The target is a phosphopantetheinyl transferase (holo-ACP synthase) from Kribbella, or possibly one domain of it. The site lies mainly on its β-strands, with neighboring loops and helices around the rim.

Target sequence: MTYSTALRVCIVRVPDDVCPEQPWRRLLSRAELAYCFGLARAGEHLAARVAAKQAVVAALCWPGPVPWQGIEILRTPRQPPEVRLSGAIERWRQAACLAVPRVSLTHAANHAAALAWLPTTPDKANQ

Starting minibinder, 82 residues: MEELFEYFEFFDPEGLSSDEFVASLFAQAIGKADYYFGGLEDKKEFLVELLKSLFEDNKELFEERGIDYEKAMKKLDELAKQ

Computed backbone of the complex, before any changes:
């Protein structure tokens, strides 16, 4: 059983143009699409979430392909992004006794980056 | 669309100085970007900007993990000049 204290960074290229169709419908939830396409420069926000999901699976040591719809990167105004897991990856996390990952997102020019980590302080599941 | 997946591990700070950690992270980012996207011209500026933004947003996290924030930011500036 491997406990990861490492910081995981994923960097992806921001696509030149985007529309609310494939591949985005496969990679992001409806809530994520609505949020990203409601913003200027939707491509930056879409790419950041793709990067975040890849960093999250790395932080959890998830052994399979990225379960895109089982990971949501949700944003509430004036709050940091929140990771919500569902399906097999949430069951994996619970079985491995891992914390819910945290993420930080950024972009510059034509790239987006995501940082993911497991908090060292027990999450609210201990409280 | 195929995205570059770049994976960077935080090394135990006991074995690496802050400068060594930042240099390793930057080298991995540059190597991955070159491999998957091709053409490195100007990527150093963008990657330094991205990494600085991540450090700025997460200063407390990096310091909790043993990374001296000011040394890390200075090292990133040095790497951008190369």
């Amino acid at each position: 059983m491997t406990y990861s204290t490492a910081l995981r960074v994923c960097i992806v290229r921001v696509p030149d143009d985007v529309c609310p169709e494939q591949p985005w419908r496969r990679l992001l939830s409806r809530a994520e699409l609505a949020y990203c396409f409601g913003l200027a420069r939707a491509g930056e926000h879409l790419a950041a979430r793709v990067a975040a999901k890849q960093a999250v699976v790395a932080a959890l040591c998830w052994p399979g392909p990225v379960p895109w719809q089982g990971i949501e990167i949700l944003r509430t105004p004036r709050q940091p992004p929140e990771v919500r897991l569902s399906g097999a990856i949430e069951r994996w996390r619970q079985a491995a006794c891992l914390a819910v990952p945290r993420v930080s997102l950024t972009h510059a020019a034509n790239h987006a980056a995501a940082l993911a980590w497991l908090p060292t302080t027990p999450d609210k599941a201990n409280q | 669309m195929e995205e570059l997946f770049e994976y960077f591990e935080f090394f135990d700070p006991e074995g690496l100085s802050s400068d060594e950690f930042v240099a390793s992270l930057f080298a991995q980012a540059i190597g991955k970007a070159d491999y998957y996207f091709g053409g490195l011209e100007d990527k150093k500026e963008f990657l330094v900007e991205l990494l600085k933004s991540l450090f700025e947003d997460n200063k407390e996290l990096f310091e909790e993990r043993g990374i001296d924030y000011e040394k890390a930011m200075k090292k990133l500036d040095e790497l951008a000049k190369q």

Every structure and outcome here is predicted by computer, and none has been measured. Each trial mutates the binder and is compared with the parent, the best design up to that point.

## Trial 1: L50Q

What does L50Q, in the second helix, do? The calculation strongly disfavors it. L50 nestles against target I11, T106, H107, A108, H111 and A113, whereas the glutamine variant cannot be placed reliably. Burying a polar amide in this largely nonpolar patch is probably costly.

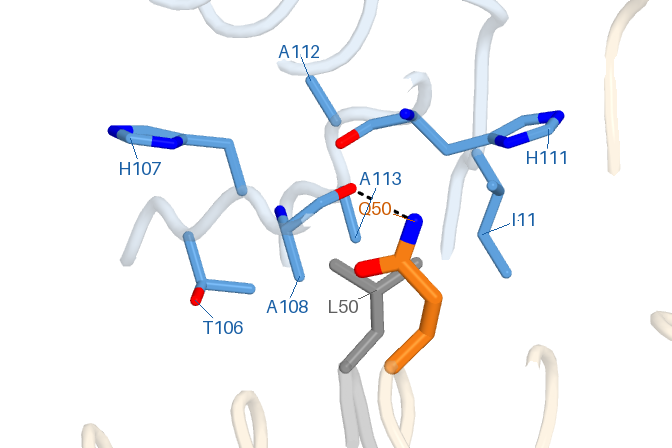
L50Q by target I11, T106, A108 and A113, with the old side chain gray, the new one orange and target residues blue. In every panel, a dashed line is a polar contact in that particular model; the text follows the consensus of the predictions, so the two can differ.

## Trial 2: Y36F

How does Y36F, in the first helix, fare? The calculation is indifferent, and the parent stays. Neither ring holds a lasting contact with the target, so the hydroxyl seems dispensable. Binder F8 and F10 pick up contacts without evident benefit.

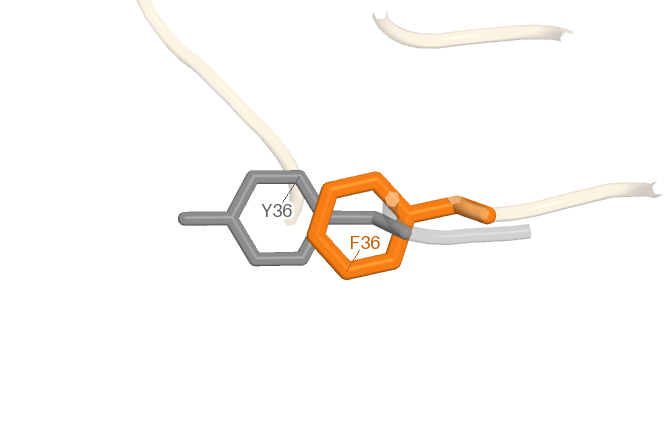
Y36F, with no target residue near enough to draw.

## Trial 3: E6D and E49Q

What follows from E6D in the strand and E49Q in the second helix? The pair is disfavored. E6 only grazes target V9, C10 and I11, while E49 rests on target A108. With one acid shortened and the other neutralized, the binder's placement becomes uncertain. These modest contacts do not explain why, or which mutation is responsible.

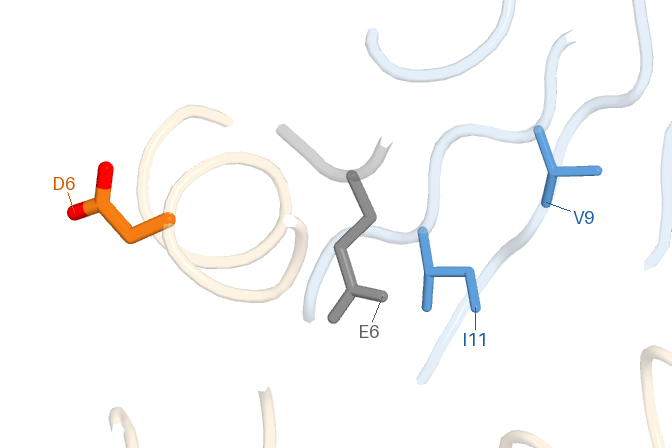
E6D, overlaid on the parent's pose, near target V9 and I11.

## Trial 4: E6Y, F8V, E9V and F11I

What happens when the strand takes E6Y, F8V, E9V and F11I? The calculation favors the set, and it becomes the parent. Unlike the glancing glutamate, Y6 lies against target V12 and Q54 and hydrogen-bonds to Q54. Position 8 trades target V9 and I11 for C10.

Position 9 gives up a salt bridge with target R8 for a backbone hydrogen bond with target V9. Position 11, previously unengaged, makes a backbone bond with target L7. Valine and isoleucine suit β-strands and may help the binder pair with the target's strand, though no single mutation can be credited.

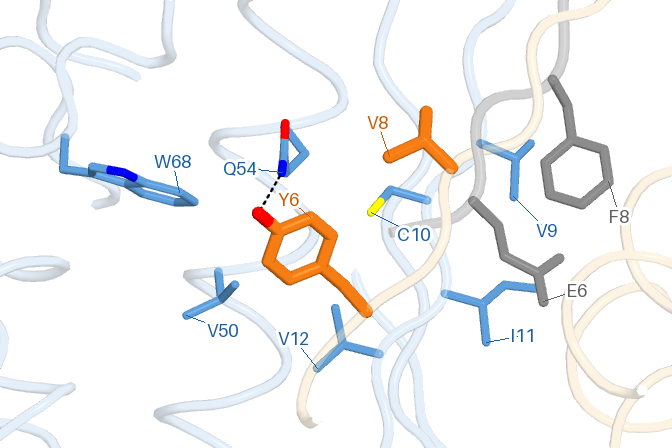
E6Y and F8V by target C10, V12 and Q54, with the old binder overlaid on the new pose.

## Trial 5: F21Y and L50F

How do F21Y in the first helix and L50F in the second compare with the parent? They are disfavored by the calculation. Position 21 merely brushes the target, at L7 before and V9 after. F50 keeps leucine's partners and adds target A112, but binder V9 loses its backbone bond and binder S53 its hydrogen bond to target T106. The ring may wedge the surfaces apart, although F21Y could contribute.

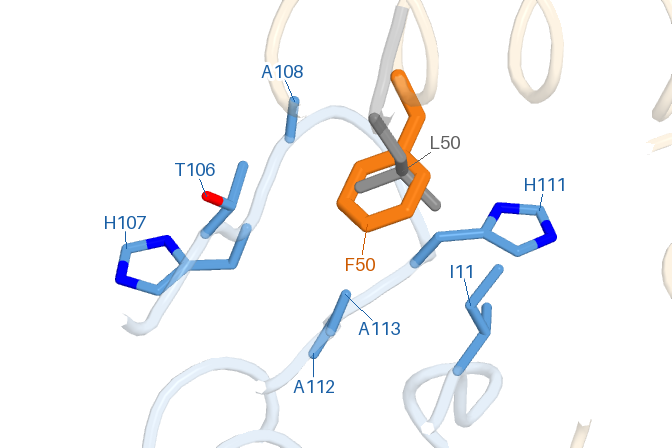
L50F among target I11, T106, A112 and A113.

## Trial 6: L61W

What is the effect of L61W, in the third helix? It is heavily disfavored. L61 fits against target L7 and W117, while the tryptophan variant finds no dependable placement. The indole is probably too bulky for that space.

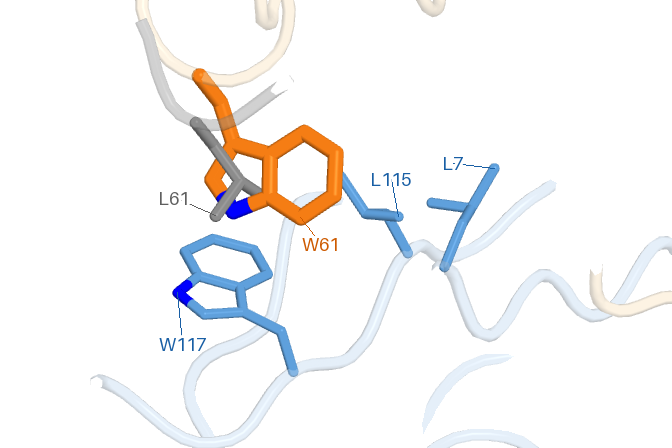
L61W beside target L7, L115 and W117.

## Trial 7: V9L

Does V9L, in the strand, change anything? The calculation sees little difference, so valine stays. Leucine keeps the backbone bond with target V9 and adds packing against it. The backbone pairing, available to either residue, seems to be what counts.

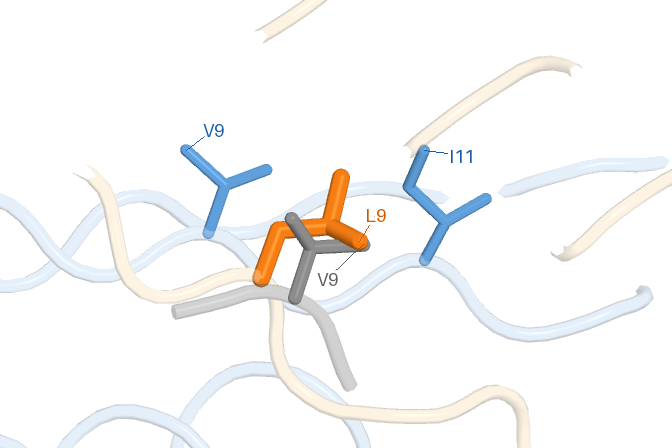
V9L near target V9 and I11.

## Trial 8: L61I

How does L61I, in the third helix, fare? It comes out about level, and leucine is kept. Isoleucine loses target L7 but holds W117, while binder M1 gains a contact with target Q22. A similarly sized aliphatic side chain apparently serves here.

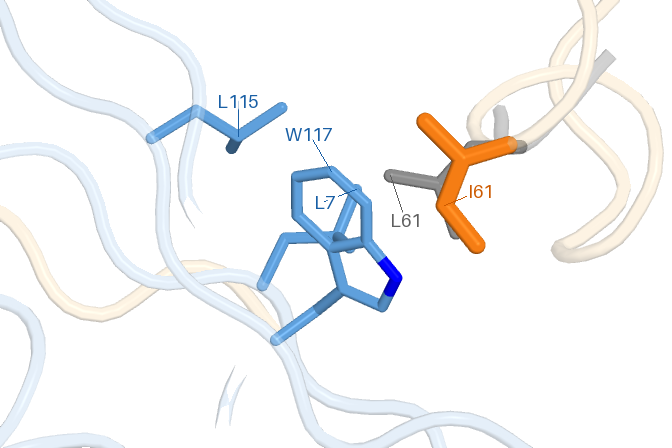
L61I beside target L7, L115 and W117.

## Trial 9: M1F and E2N

What do M1F and E2N do at the N-terminus? The calculation favors them, and both carry forward. M1 only skims target R26, and E2, F1 and N2 have no persistent target contacts. Binder F10 newly touches target A6, but the contacts offer no clear explanation.

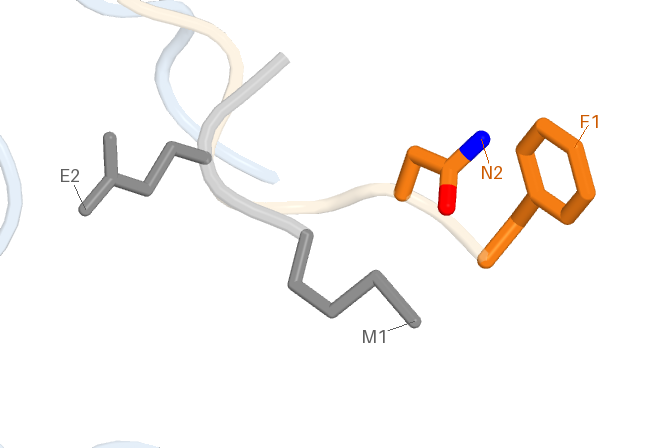
M1F and E2N, with the old binder overlaid on the new pose and no target residue near enough to draw.

## Trial 10: F10D and L54F

What comes of F10D in the strand and L54F in the second helix? This pair is favored, giving a new parent. F10 lies against target A6 and R8, whereas D10 forms a salt bridge with R8. L54 touches target V9, T106 and L115, while F54 leaves V9 and spreads over S104 to T106 and A113 to L115. Binder N58 loses contact with that leucine. Charge pairing and broader coverage of the sheet are both plausible causes.

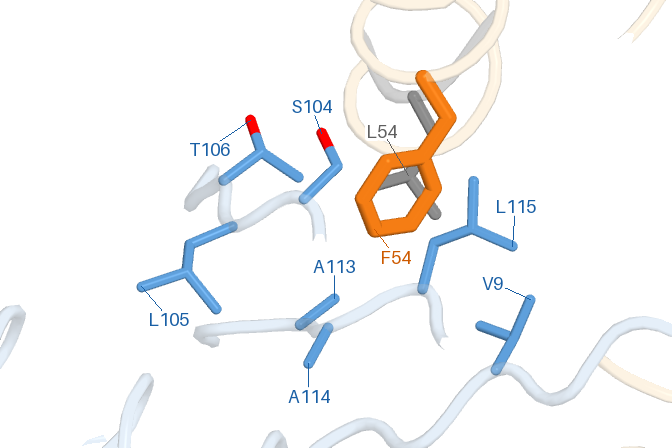
L54F over target S104, T106, A113 and L115.

## Trial 11: F37W and L61S

How do F37W in the first helix and L61S in the third turn out? The calculation disfavors them by a wide margin. Position 37 keeps target H111 but swaps R13 for I11, and serine loses leucine's contact with target W117. The binder shifts, pulling its L4 off target P15 and W24 and its Y6 off target V12. Extra bulk at 37, lost hydrophobic packing at 61, or both may be responsible.

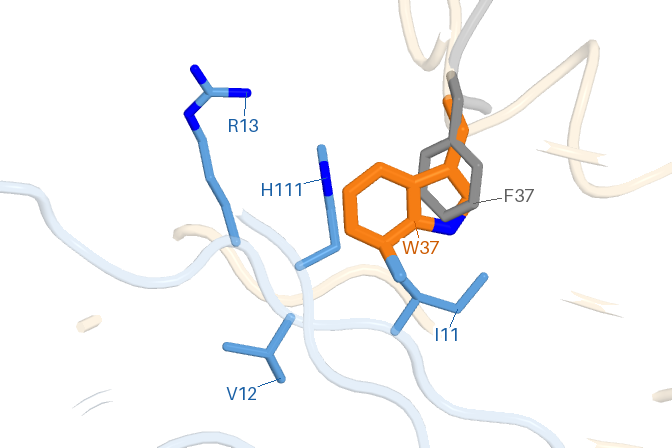
F37W near target I11, R13 and H111, with the old binder overlaid on the new pose.

## Trial 12: Y7H

What does Y7H, in the strand, do? It is sharply disfavored. Both rings touch target I11, but binder F21 parts from target L7, and binder S53 loses its packing and hydrogen bond with target T106. The smaller, more polar histidine may support the surrounding interface less well.

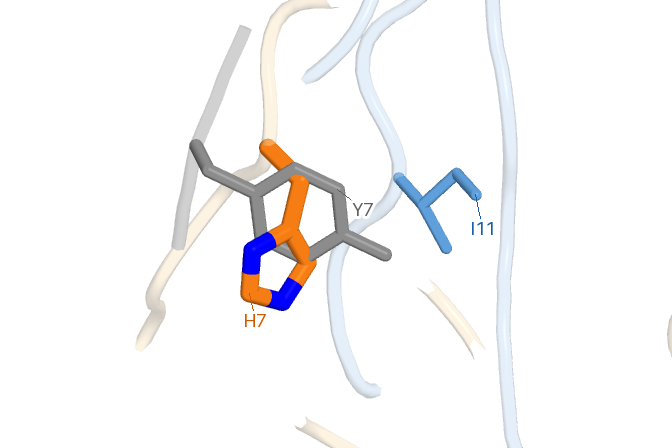
Y7H against target I11.

## Trial 13: L50I

Where does L50I, in the second helix, leave the design? The calculation favors it, and it becomes the parent. Isoleucine keeps target T106, A108 and A113 while releasing I11 and H107. Binder P13 now reaches target L7, and binder F37 gains a backbone hydrogen bond to target R13. Taken with the glutamine and phenylalanine variants, this suggests that a compact nonpolar shape matters more than touching many residues.

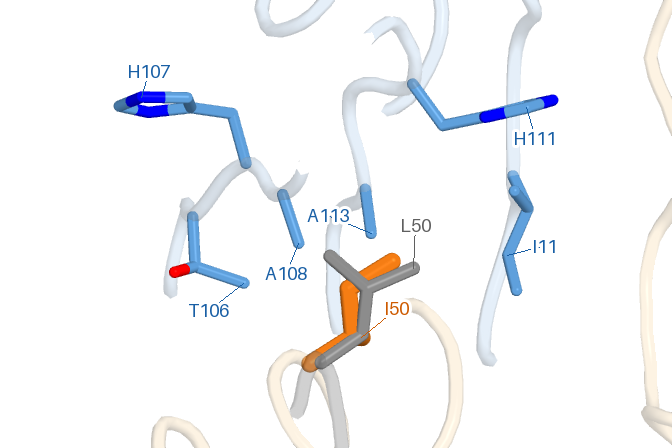
L50I by target T106, A108 and A113.

## Trial 14: Y6L and F37S

What results from Y6L in the strand and F37S in the first helix? Together they are strongly disfavored. Leucine keeps target V12 and Q54 and adds V50, but loses C10 and the hydrogen bond to Q54. Serine surrenders all of F37's contacts with target I11, V12, R13 and H111. Binder F5 also loses its backbone bond with target R13, and binder L4 and P13 lose packing. Removing either ring could loosen this end of the interface.

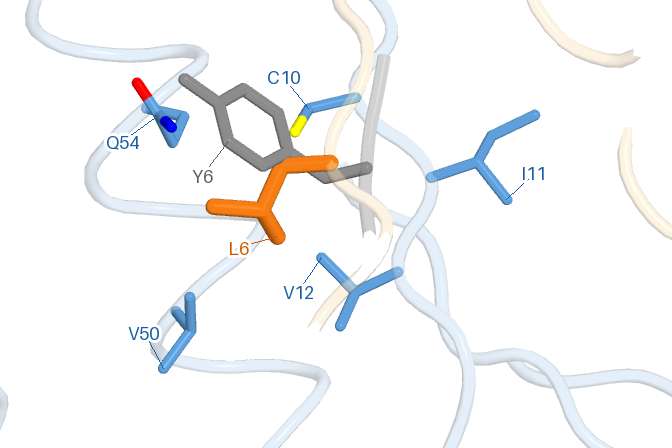
Y6L by target C10, V12, V50 and Q54.

## Trial 15: D10E

Does D10E, in the strand, matter? The calculation has no real preference, so aspartate remains. Both acids form the salt bridge with target R8, although binder P13 slips off target L7. Charge seems more important here than length.

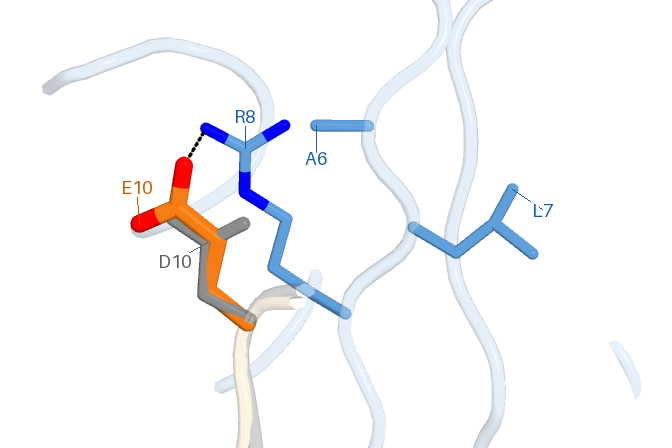
D10E near target A6, L7 and R8.

## Trial 16: D12K and E49R

What about D12K, just after the strand, with E49R in the second helix? The calculation disfavors them markedly. D12 hydrogen-bonds to target T5 and touches T5 and A6, contacts that lysine loses. E49 rests on target A108, while arginine only grazes H107 and A108. The binder shifts, breaking its F5 backbone bond with target R13 and its L4 contacts with target P15 and W24. Two charge reversals may suit this arginine-bearing site poorly, but their effects cannot be separated.

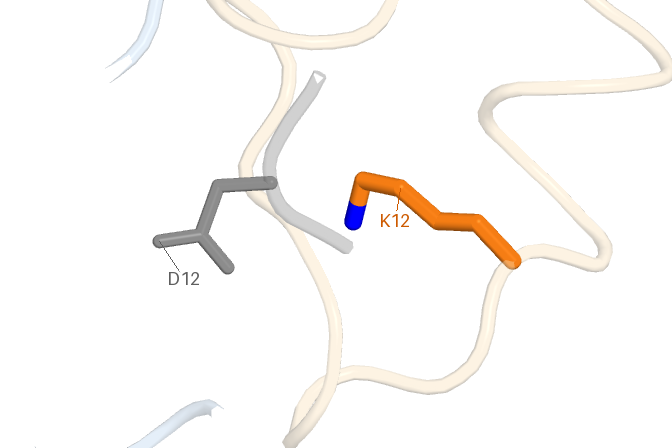
D12K, with the old binder overlaid on the new pose and no target residue near enough to draw.

## Trial 17: F5Y, Y6F, E49D and F62W

How do F5Y and Y6F at the strand's start fare with helical E49D and F62W? The set is strongly disfavored. Position 5 keeps its backbone bond with target R13, and position 62 still touches target L7 and L115. F6 retains tyrosine's packing but cannot hydrogen-bond to target Q54. The shorter D49 scarcely reaches target A108, and binder V8 leaves target R8. The missing hydroxyl is one suspect among several.

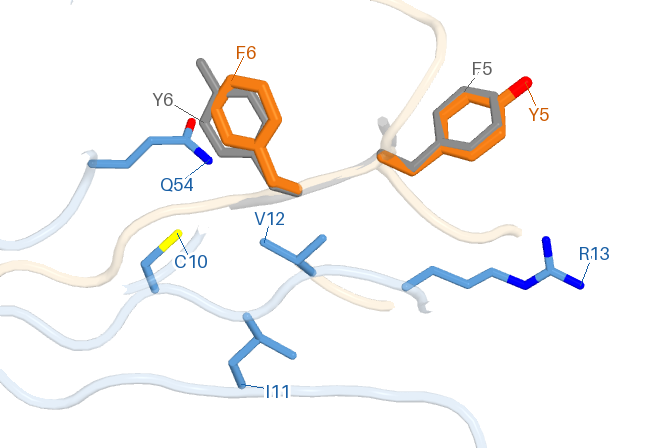
Y6F and F5Y by target C10, V12, R13 and Q54.

## The design and its target

The best design comes from trial 13 and carries M1F, E2N, E6Y, F8V, E9V, F10D, F11I, L50I and L54F. The calculation strongly favors it over the start and models its interface with confidence.

Final sequence: FNELFYYVVDIDPEGLSSDEFVASLFAQAIGKADYYFGGLEDKKEFLVEILKSFFEDNKELFEERGIDYEKAMKKLDELAKQ

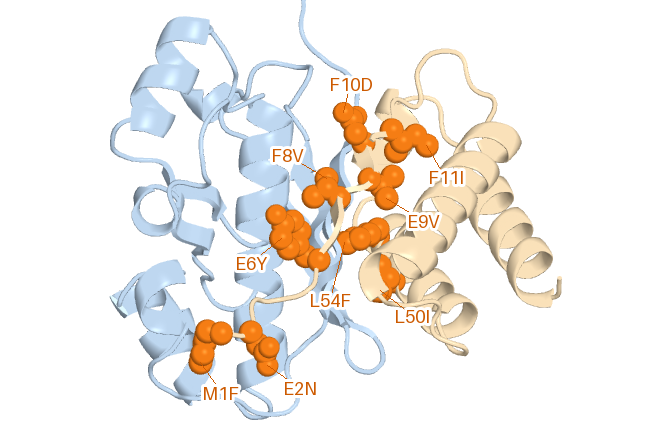
The final complex, with the target pale blue, the binder pale orange and side chains that differ from the start as orange spheres.

The predictions favor a binder strand whose positions 5, 7, 9 and 11 pair through the backbone with target R13, I11, V9 and L7. Along it, the favored design has tyrosine at 6 for target Q54, tyrosine at 7 for target I11, either acid at 10 for target R8, and aspartate at 12 for target T5.

From the helices, the predictions favor isoleucine at 50 over target T106, A108 and A113, and leucine or isoleucine at 61 against target W117. Phenylalanines at 37, 54 and 62 cover more of the sheet, S53 and N58 hydrogen-bond to target T106 and S104, and R65 bonds to the backbone of target T5 and L118.

The clearest changes to avoid are glutamine at 50, tryptophan at 61 and histidine at 7. Phenylalanine at 50, serine at 61 and replacements of Y6, D12, F37 or E49 also call for caution, though they are disfavored only in combination with other mutations.